# An antibody Fv against a Rhodospirillaceae HPt domain

The target is an HPt domain-containing protein from a Rhodospirillaceae bacterium: MASEPGPAIDLDHLGIYTQGNRDLELELLTMFLPNAQGYVDAMAEQAEVVHDSEAWWMSAHSLKGVSLGVGAGQLAELAEAAELLRDGAAHRRQEQIAALRSALERVRRFVAELG

The starting binder is an antibody Fv: VH: QVQLVQSGAEVKKPGSSVKVSCKASGGSSNYNRISWVRQAPGQGLEWMGWILLNVGAANYAQKFQGRVIITADESSNTAYMELNSLKSEDTAVYYCAKLRSYWFDSDSDSDSGWFLIWGQGTMVTVSS VL: DIVLTQTPLSLPVSLGDQASISCRSSQSIDDGFGFNFLHWYLQKPGQSPKLLIYKASNRASGVPDRFSGSGSGTDFTLKISRVEAEDLGVYFCSQLSLSGPLTFGAGTKLELK

Co-folded model of the target and the binder:
Amino acid sequence: MASEPGPAIDLDHLGIYTQGNRDLELELLTMFLPNAQGYVDAMAEQAEVVHDSEAWWMSAHSLKGVSLGVGAGQLAELAEAAELLRDGAAHRRQEQIAALRSALERVRRFVAELG
Amino acid sequence: QVQLVQSGAEVKKPGSSVKVSCKASGGSSNYNRISWVRQAPGQGLEWMGWILLNVGAANYAQKFQGRVIITADESSNTAYMELNSLKSEDTAVYYCAKLRSYWFDSDSDSDSGWFLIWGQGTMVTVSS
Amino acid sequence: DIVLTQTPLSLPVSLGDQASISCRSSQSIDDGFGFNFLHWYLQKPGQSPKLLIYKASNRASGVPDRFSGSGSGTDFTLKISRVEAEDLGVYFCSQLSLSGPLTFGAGTKLELK
């Protein structure tokens, strides 16, 4: 079988803080989602208009941090790649936004199924 | 299932350069961080730098800054390490090592986590 | 930069002995926001390193249960309850994070007396 992506959230990581409490996991993840969406949206605006590499980097860096905090490994990896694209080609930044949106949707689905 | 295959052993003269290749297969092409690590005979492991293949961005250890060039060919999923101005003390086995992606490289049998998957190594001998 | 100090550097054993290897980090290692992990690799003669223990205490797939890892913060230990011939080689601890350089201990050579 072709490899499939791992789970959207590393529950073993998140469990360090929640001790497996599902209600607390859901609370943390539902707080995470609007913040993550905001960073992706901010990067999408930067990707279309302007080489303001500092604004792009700040949004990518913040997304990486919050993603690591909740165990959202795919988002964290994609956010690091986004950081490195701050002075890269515009089409690469556009492609990265699409990947980030897809990964964020996987987290949303994971959270919905967890609850 | 991720595999790294490196180019073959090389014998070089002092003052020359060497370029070692590392082809990654069996994983996702969306996130490929390849580190280069060398090991002189009887010595420990020494990190030289890394590259994120699909971005082409490289980071170098301070010791090797200015002597090493790490590059990528995204279409063939291959990283390259070129070490210039070779000296006898550069005689070592040169490894590439891929950071196993939590998300992109998970097999059905793999544990979650970031760790290194190593290539087979490339012996580079620098002698007169 | 994190420095990993392994002790001992050489560990002579007889087959069947218990073995213990220490790795001490100059800075605390945790998997918080940086996803900093302490791993153990085994390098057998003529081979590349292979993962033995990840995240301080988890055995990699196919690793026998005579291997165990423990520790947190700055002090980490790898134990082998009963050394077998296939266990001989050099053991490295390493620190890994998504954002930083790789860090390795100097290695501990497990060898027969």
């Amino acid at each position: 079988m072709a490899s499939e992506p791992g789970p959207a959230i590393d529950l073993d990581h998140l469990g360090i803080y929640t001790q497996g409490n599902r209600d607390l996991e859901l609370e943390l993840l539902t707080m995470f989602l609007p913040n993550a969406q905001g960073y992706v949206d901010a990067m999408a605006e930067q990707a279309e208009v302007v080489h303001d590499s500092e604004a792009w980097w700040m949004s990518a860096h913040s997304l990486k941090g919050v993603s690591l905090g909740v165990g959202a490994g795919q988002l964290a990896e994609l956010a690091e790649a986004a950081e490195l694209l701050r002075d890269g080609a515009a089409h690469r930044r556009q492609e990265q936004i699409a990947a980030l949106r897809s990964a964020l949707e996987r987290v949303r689905r994971f959270v919905a199924e967890l609850g | 299932q991720v595999q790294l295959v490196q180019s073959g052993a090389e014998v070089k003269k002092p003052g020359s350069s060497v370029k070692v290749s590392c082809k990654a297969s069996g994983g996702s092409s969306n996130y490929n961080r390849i580190s280069w690590v060398r090991q002189a005979p009887g010595q420990g492991l020494e990190w030289m730098g890394w590259i994120l293949l699909n971005v082409g961005a490289a980071n170098y250890a301070q010791k090797f800054q200015g002597r090493v060039i790490i590059t990528a060919d995204e279409s063939s999923n291959t990283a390259y390490m070129e070490l210039n101005s070779l000296k006898s003390e550069d005689t070592a086995v040169y490894y590439c090592a891929k950071l196993r992606s939590y998300w992109f490289d998970s097999d059905s049998d793999s544990d979650s986590g970031w760790f290194l998957i190593w290539g087979q190594g490339t012996m580079v001998t620098v002698s007169s | 930069d994190i420095v990993l100090t392994q002790t001992p550097l050489s560990l002579p054993v007889s087959l069947g002995d218990q073995a213990s290897i220490s790795c001490r980090s100059s800075q605390s290692i945790d998997d918080g926001f940086g996803f900093n992990f302490l791993h153990w690799y085994l390098q057998k003669p003529g081979q590349s390193p292979k993962l033995l223990i990840y995240k301080a205490s988890n055995r990699a797939s196919g690793v026998p249960d005579r291997f165990s890892g423990s520790g947190s913060g700055t002090d980490f230990t790898l134990k082998i309850s009963r050394v077998e011939a296939e266990d001989l080689g050099v053991y490295f601890c390493s620190q890994l994070s998504l954002s930083g350089p790789l860090t390795f201990g100097a290695g501990t050579k497990l060898e027969l007396k």

H: and L: mark the binder's heavy and light chains, each numbered sequentially rather than by an antibody scheme. Residues without a prefix belong to the target. All structures and binding effects here are computed, not measured.

The site is mostly helical. The heavy chain meets acidic Glu77 and Glu80, a hydrophobic patch of Ala81, Leu84 and Leu85, and the region around Gln74. The light chain lies over His13, Ile16, Lys64 and Leu68 and also reaches Glu80. Each mutant is compared with the baseline, the best design so far.

## Around Glu77, Glu80 and Leu84

With H:Tyr31 to Leu in CDR-H1 and H:Ser101 to Trp in CDR-H3, binding probably deteriorates sharply. In the baseline, H:Tyr31 packs against Glu77 and hydrogen-bonds to Glu80, while H:Ser101 hydrogen-bonds to Glu77. The mutant has no reliable pose, but leucine offers no hydroxyl and tryptophan is far larger than serine, so either could disturb these bonds.

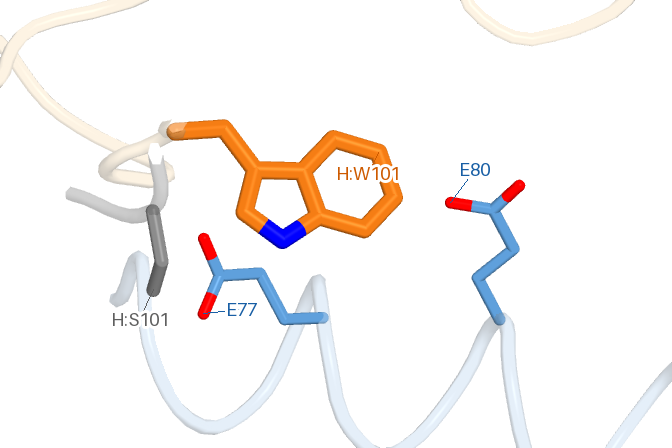
H:Ser101 to Trp near Glu77 and Glu80, overlaid on the baseline pose, with the old side chain gray, the new one orange and target residues blue. The close-ups each come from a single predicted structure, whose polar contacts are dashed; the text counts only contacts that most of the models share.

Swapping H:Ala57 to Ile in CDR-H2 and L:Phe33 to Gln in CDR-L1 should make binding little different. Isoleucine rests on Leu84 as alanine does. Glutamine gives up the ring's contact with Gly69, and L:Asp31 loses a backbone hydrogen bond to His13. Those contacts seem dispensable, unless the larger isoleucine compensates. The baseline stays.

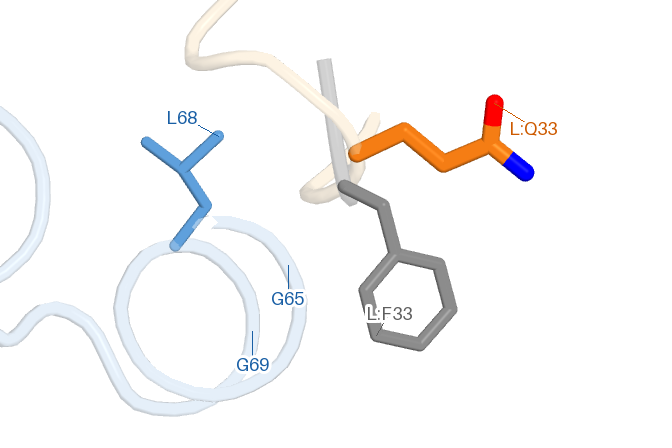
L:Phe33 to Gln, shown with Gly65, Leu68 and Gly69.

Once H:Ser112 to Arg, L:Leu98 to Ile and L:Ser99 to Thr are made, the predicted interaction is undermined. Originally, H:Ser112 grazes Asp10, while in CDR-L3, L:Leu98 packs against Ala76 and Glu80 and L:Ser99 hydrogen-bonds to Lys64. Both light-chain swaps add branching beside the backbone, which may fit poorly, but without a trustworthy pose the cause stays open.

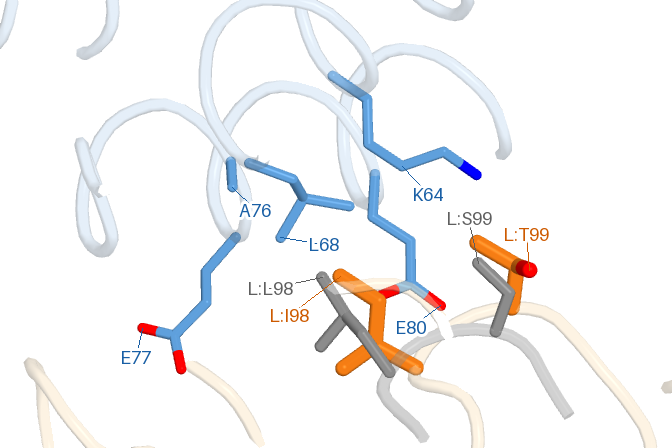
L:Leu98 to Ile and L:Ser99 to Thr, with Lys64, Leu68, Ala76, Glu77 and Glu80.

For the mutant combining H:Trp50 to Arg, H:Tyr102 to Arg and L:Leu98 to Phe, binding probably declines. H:Trp50 normally covers Leu84, and H:Tyr102 just brushes Pro7. The new arrangement is uncertain. Arginine may be a poor partner for the hydrophobic Leu84, and phenylalanine may crowd the space by Ala76.

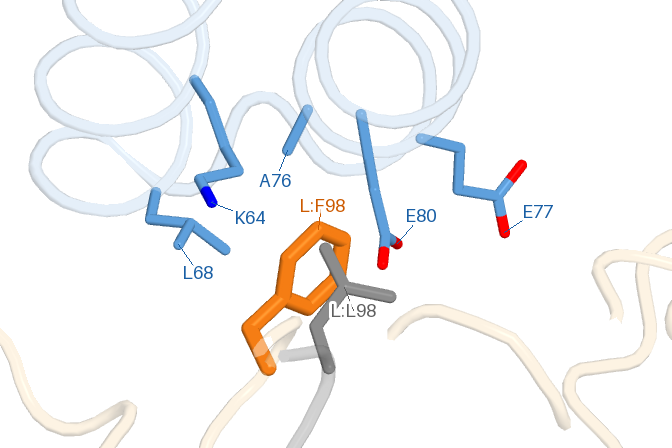
L:Leu98 to Phe among Lys64, Leu68, Ala76, Glu77 and Glu80.

Adding H:Asn30 to Ile and H:Arg33 to Lys, both in CDR-H1, should make binding tighter. Lysine preserves the salt bridge to Glu80, and isoleucine lightly touches Leu78 where asparagine has no steady partner. Elsewhere, H:Tyr102 gains a hydrogen bond to Asp10, L:Ser99 gains one to Glu80, and L:Leu98 meets Lys64, though L:Asp31 loses its bond to His13. The benefit may come from this wider settling. Both swaps enter the baseline.

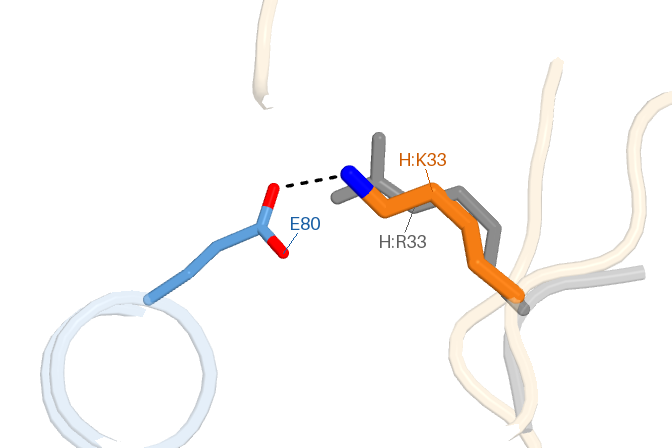
H:Arg33 to Lys beside Glu80.

## The His13 face and the Gln74 region

With L:Phe35 to Tyr and L:Phe37 to Tyr in CDR-L1, the modelled interaction is strengthened. L:Tyr35 keeps the ring against His13 and Leu68, adds packing with Asp10 and Gly71, and hydrogen-bonds to Asp10. Position 37, previously without a stable contact, now skims Asp12 and His13. H:Tyr102 trades its Asp10 bond for one to the Pro7 backbone, and L:Phe33 leaves Gly69. Tyrosine plausibly suits this partly polar surface, and both swaps carry forward.

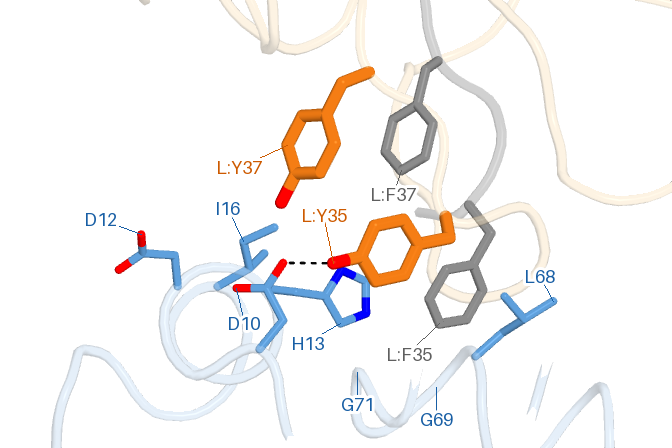
L:Phe35 to Tyr and L:Phe37 to Tyr, with Asp10, Asp12, His13, Ile16, Leu68, Gly69 and Gly71.

For the mutant with H:Phe104 to Asp, L:Tyr35 back to Phe and L:Ser99 to Leu, binding probably improves. Aspartate abandons the ring's packing against Gln74 and Leu78 and barely reaches Glu4, Pro5 and Gly6. H:Trp103 leaves Gly6 and Pro7, while H:Tyr102 drops its Pro7 bond, engages Gln74 and bonds to Asp10 again.

L:Phe35 loses its own Asp10 bond but retains the packing and adds Gly73, suggesting that the hydroxyl is optional. L:Leu99 replaces hydrogen bonds to Lys64 and Glu80 with packing, as even charged side chains have nonpolar stems. No single swap can take the credit, and all three join the baseline.

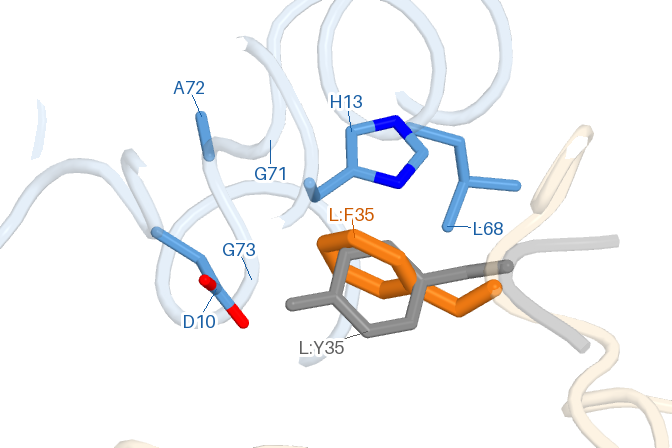
L:Tyr35 to Phe, with Asp10, His13, Leu68, Gly71, Ala72 and Gly73.

## CDR-H2 and the light-chain loops

Swapping H:Leu52 to Val and H:Leu53 to Ile should make binding much weaker. The shorter valine keeps Leu84 but no longer reaches Ala81, and position 53 has no steady contact either way. H:Tyr102 loses its hold on Gly73 and Gln74, despite new packing by this residue, H:Ile30 and H:Trp103 elsewhere. Small changes in CDR-H2 may therefore affect how CDR-H3 sits.

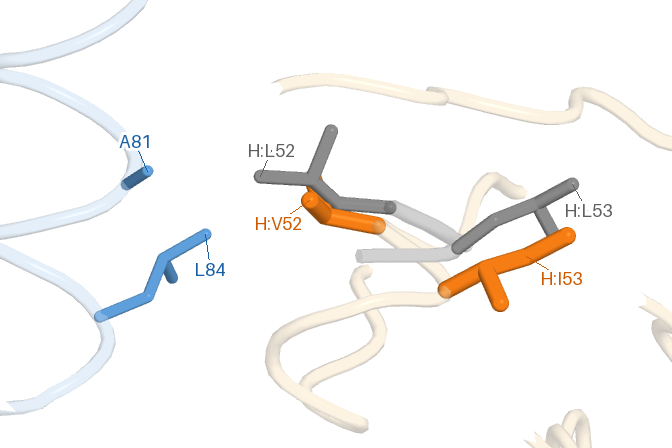
H:Leu52 to Val and H:Leu53 to Ile, shown with Ala81 and Leu84.

Once H:Arg100 to Tyr and L:Asp31 to Glu are made, the predicted interaction is severely undermined. The old residues only graze Glu77 and Tyr17, respectively, and the mutant cannot be placed with confidence, so contacts do not explain the drop. Removing a positive charge near Glu77, or altering loop shape, might contribute.

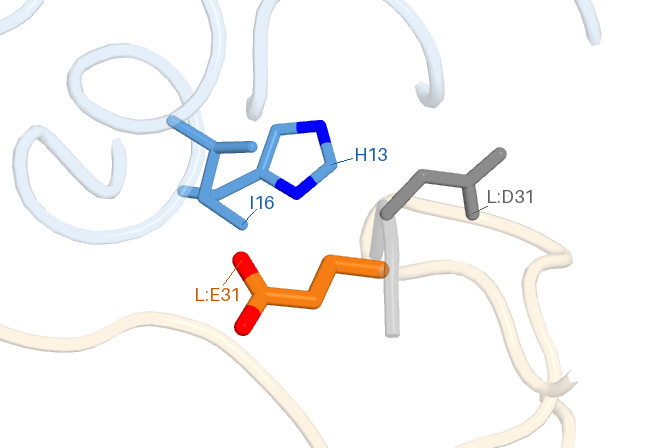
L:Asp31 to Glu near His13 and Ile16, overlaid on the baseline pose.

With L:Gly32 to Phe and L:Leu99 to Asp, binding probably deteriorates greatly. The glycine's backbone hydrogen bond to His13 gives way to a faint touch on Gly65. Aspartate loses the packing against Lys64 and Glu80 and lands near Glu83, where like charges would repel. The pose shifts, adding light-chain contacts with Gly69 and Ile16 but separating H:Tyr102 from Asp10 and breaking H:Trp103's contacts with Gln74's backbone and Arg106.

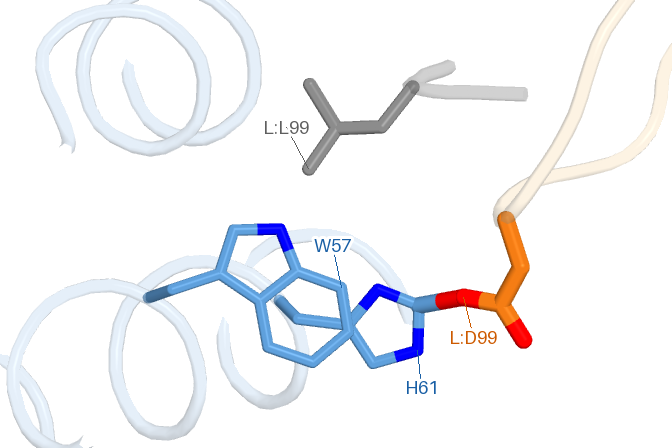
L:Leu99 to Asp with Trp57 and His61, the old binder overlaid on the new pose.

## The heavy-chain loops along the Glu77 helix

Adding H:Tyr31 to Arg, H:Lys33 to His and H:Ser101 to Arg should make binding far weaker. These positions supply hydrogen bonds to Glu80 and Glu77 and the Glu80 salt bridge. No dependable pose emerges. Arginine looks attractive beside glutamates, but may not fit where a flat ring or small serine sits, and histidine is shorter than lysine and mostly uncharged.

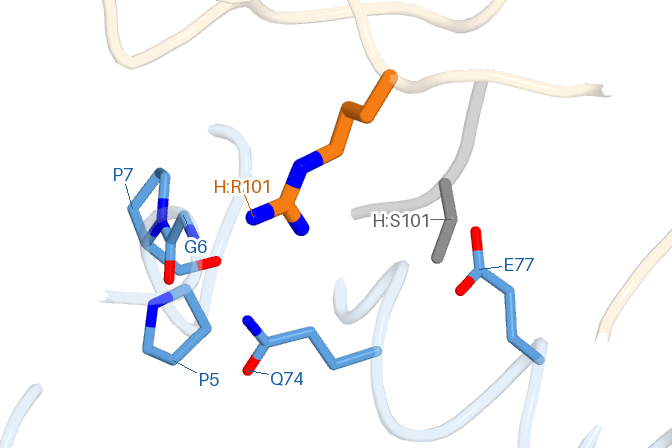
H:Ser101 to Arg overlaid on the baseline pose, with Pro5, Gly6, Pro7, Gln74 and Glu77.

After H:Leu52 to Phe and H:Trp103 to Gln, the computed interaction is greatly weakened. Phenylalanine still contacts Ala81 and Leu84, but H:Trp50 loses Leu84 and H:Val55 loses Ala81, perhaps through crowding. Glutamine keeps Gln74 and Leu78 and adds hydrogen bonds to Glu77, yet forfeits tryptophan's reach to Pro5, Ala103 and Arg106. The added bonds apparently cannot repay the lost packing.

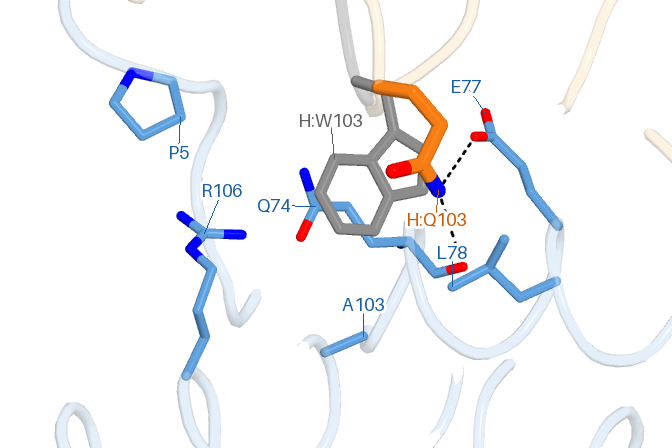
H:Trp103 to Gln, with Pro5, Gln74, Glu77, Leu78, Ala103 and Arg106.

For the mutant with H:Leu53 to Ile, H:Gly56 to Glu and L:Asp31 to Glu, binding probably falls steeply. Position 53 still lacks a partner, H:Glu56 barely reaches Arg92, and position 31 moves its light touch from Tyr17 to Ile16. Although new packing appears elsewhere, H:Val55 loses Ala81 and H:Tyr102 loses backbone bonds to Gln74 and Glu77. The swaps may act indirectly, since replacing glycine can restrict a loop's shape.

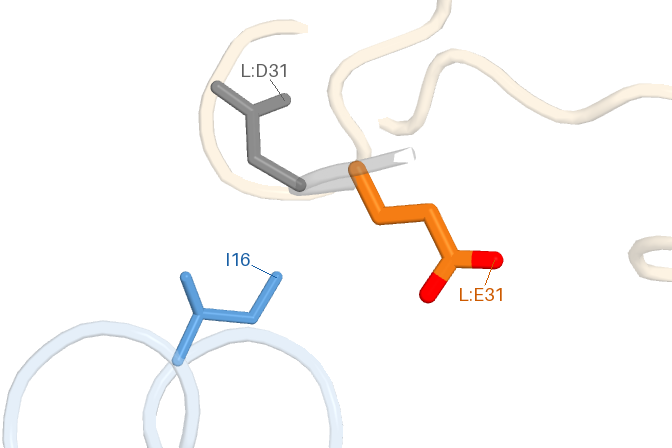
L:Asp31 to Glu beside Ile16, the old binder overlaid on the new pose.

## Aromatic contacts across both chains

Combining H:Tyr31 to Arg, H:Asn54 to Tyr and L:Phe35 to Ile should make binding much weaker. In the baseline, H:Tyr31 holds Glu77 and Glu80, H:Asn54 makes a backbone hydrogen bond with Arg92, and L:Phe35 spreads from Asp10 to Gly73. The mutant's placement is unresolved, but branched isoleucine seems ill suited to a surface that either flat ring can cover.

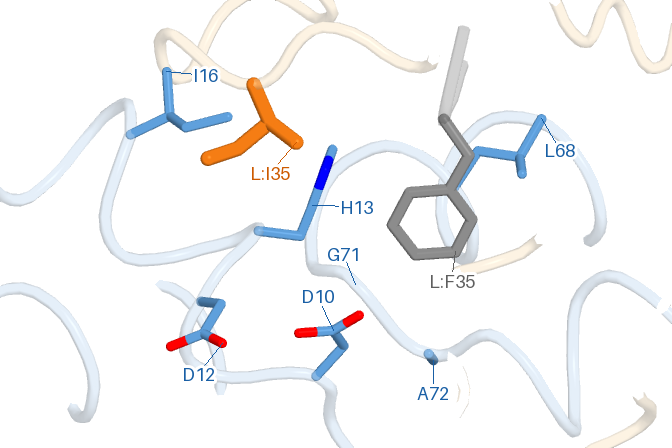
L:Phe35 to Ile overlaid on the baseline pose, with Asp10, Asp12, His13, Ile16, Leu68, Gly71 and Ala72.

Once H:Trp114 to Tyr, L:Phe35 to Arg and L:Tyr37 to Asn are made, the predicted interaction is badly undermined, leaving no credible pose. H:Trp114 otherwise packs against Leu68 and Glu77 and bonds to the latter, while L:Tyr37 bonds to His13 and covers Ile16. Shrinking both rings' positions while putting a charge near Leu68 plausibly strips away too much nonpolar contact.

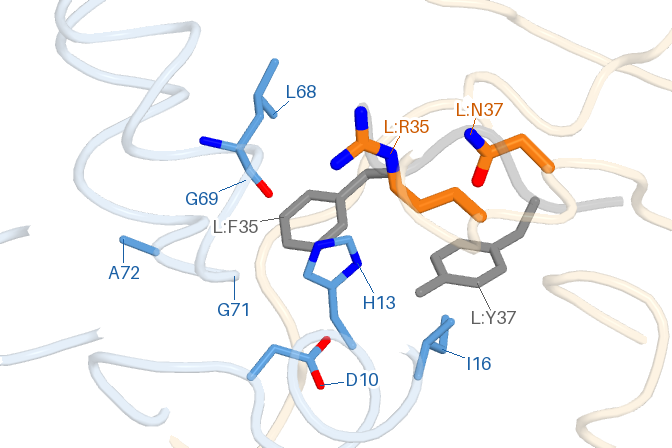
L:Phe35 to Arg and L:Tyr37 to Asn overlaid on the baseline pose, with Asp10, His13, Ile16, Leu68, Gly69, Gly71 and Ala72.

With H:Tyr31 to Gly, H:Leu52 to Tyr and L:Leu99 to Phe, binding probably deteriorates drastically. Glycine removes the side chain serving Glu77 and Glu80, and rigid rings replace the leucines lying against Ala81 and Leu84 and against Lys64 and Glu80. The pose is too uncertain to confirm crowding. Every mutant replacing H:Tyr31 or H:Leu52 is predicted to be much weaker, though each carries other swaps.

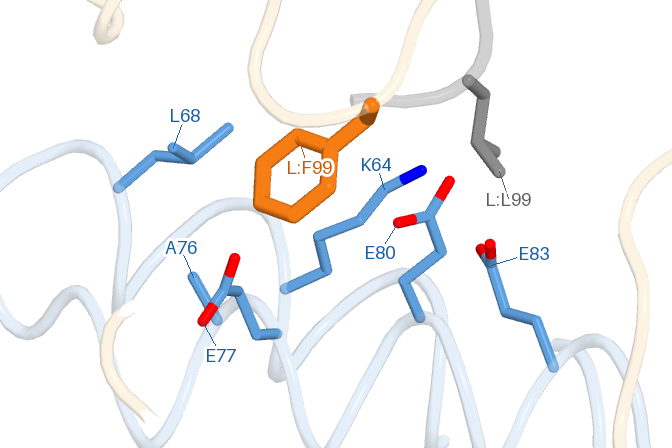
L:Leu99 to Phe, with Lys64, Leu68, Ala76, Glu77, Glu80 and Glu83.

## The whole interface

The best design carries H:Asn30 to Ile, H:Arg33 to Lys, H:Phe104 to Asp, L:Phe37 to Tyr and L:Ser99 to Leu. It has a confidently modelled interface and is predicted to bind far better than the start.

Its sequence is: VH: QVQLVQSGAEVKKPGSSVKVSCKASGGSSIYNKISWVRQAPGQGLEWMGWILLNVGAANYAQKFQGRVIITADESSNTAYMELNSLKSEDTAVYYCAKLRSYWDDSDSDSDSGWFLIWGQGTMVTVSS VL: DIVLTQTPLSLPVSLGDQASISCRSSQSIDDGFGFNYLHWYLQKPGQSPKLLIYKASNRASGVPDRFSGSGSGTDFTLKISRVEAEDLGVYFCSQLSLLGPLTFGAGTKLELK

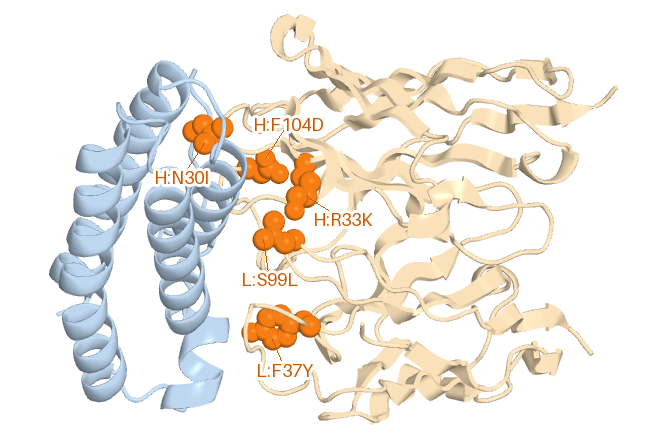
The whole complex, with the target pale blue, the binder pale orange and side chains that differ from the start as orange spheres.

At Glu77 and Glu80, the predictions favor well-fitted hydrogen-bond donors in H:Tyr31, H:Ser101 and H:Trp114, with the positive H:Lys33 forming a salt bridge. The Ala81, Leu84 and Leu85 patch suits hydrophobic cover from H:Trp50, H:Leu52 and H:Val55, with alanine or isoleucine at H:57.

Large aromatics carry much of the rest. H:Tyr102 links Asp10 to Gln74 and Glu77, and H:Trp103 reaches from Pro5 and Leu78 to Arg106. The His13 face takes a flat ring at L:35, tyrosine at L:37 and glycine at L:32. Leucines at L:98 and L:99 fit against Ala76, Lys64 and Glu80.

With the caveat that swaps are always tested in groups, the predictions favor keeping those rings and avoiding resizing H:Leu52, adding bulk at H:101, placing an acid at L:99, or introducing arginine merely because the site is acidic.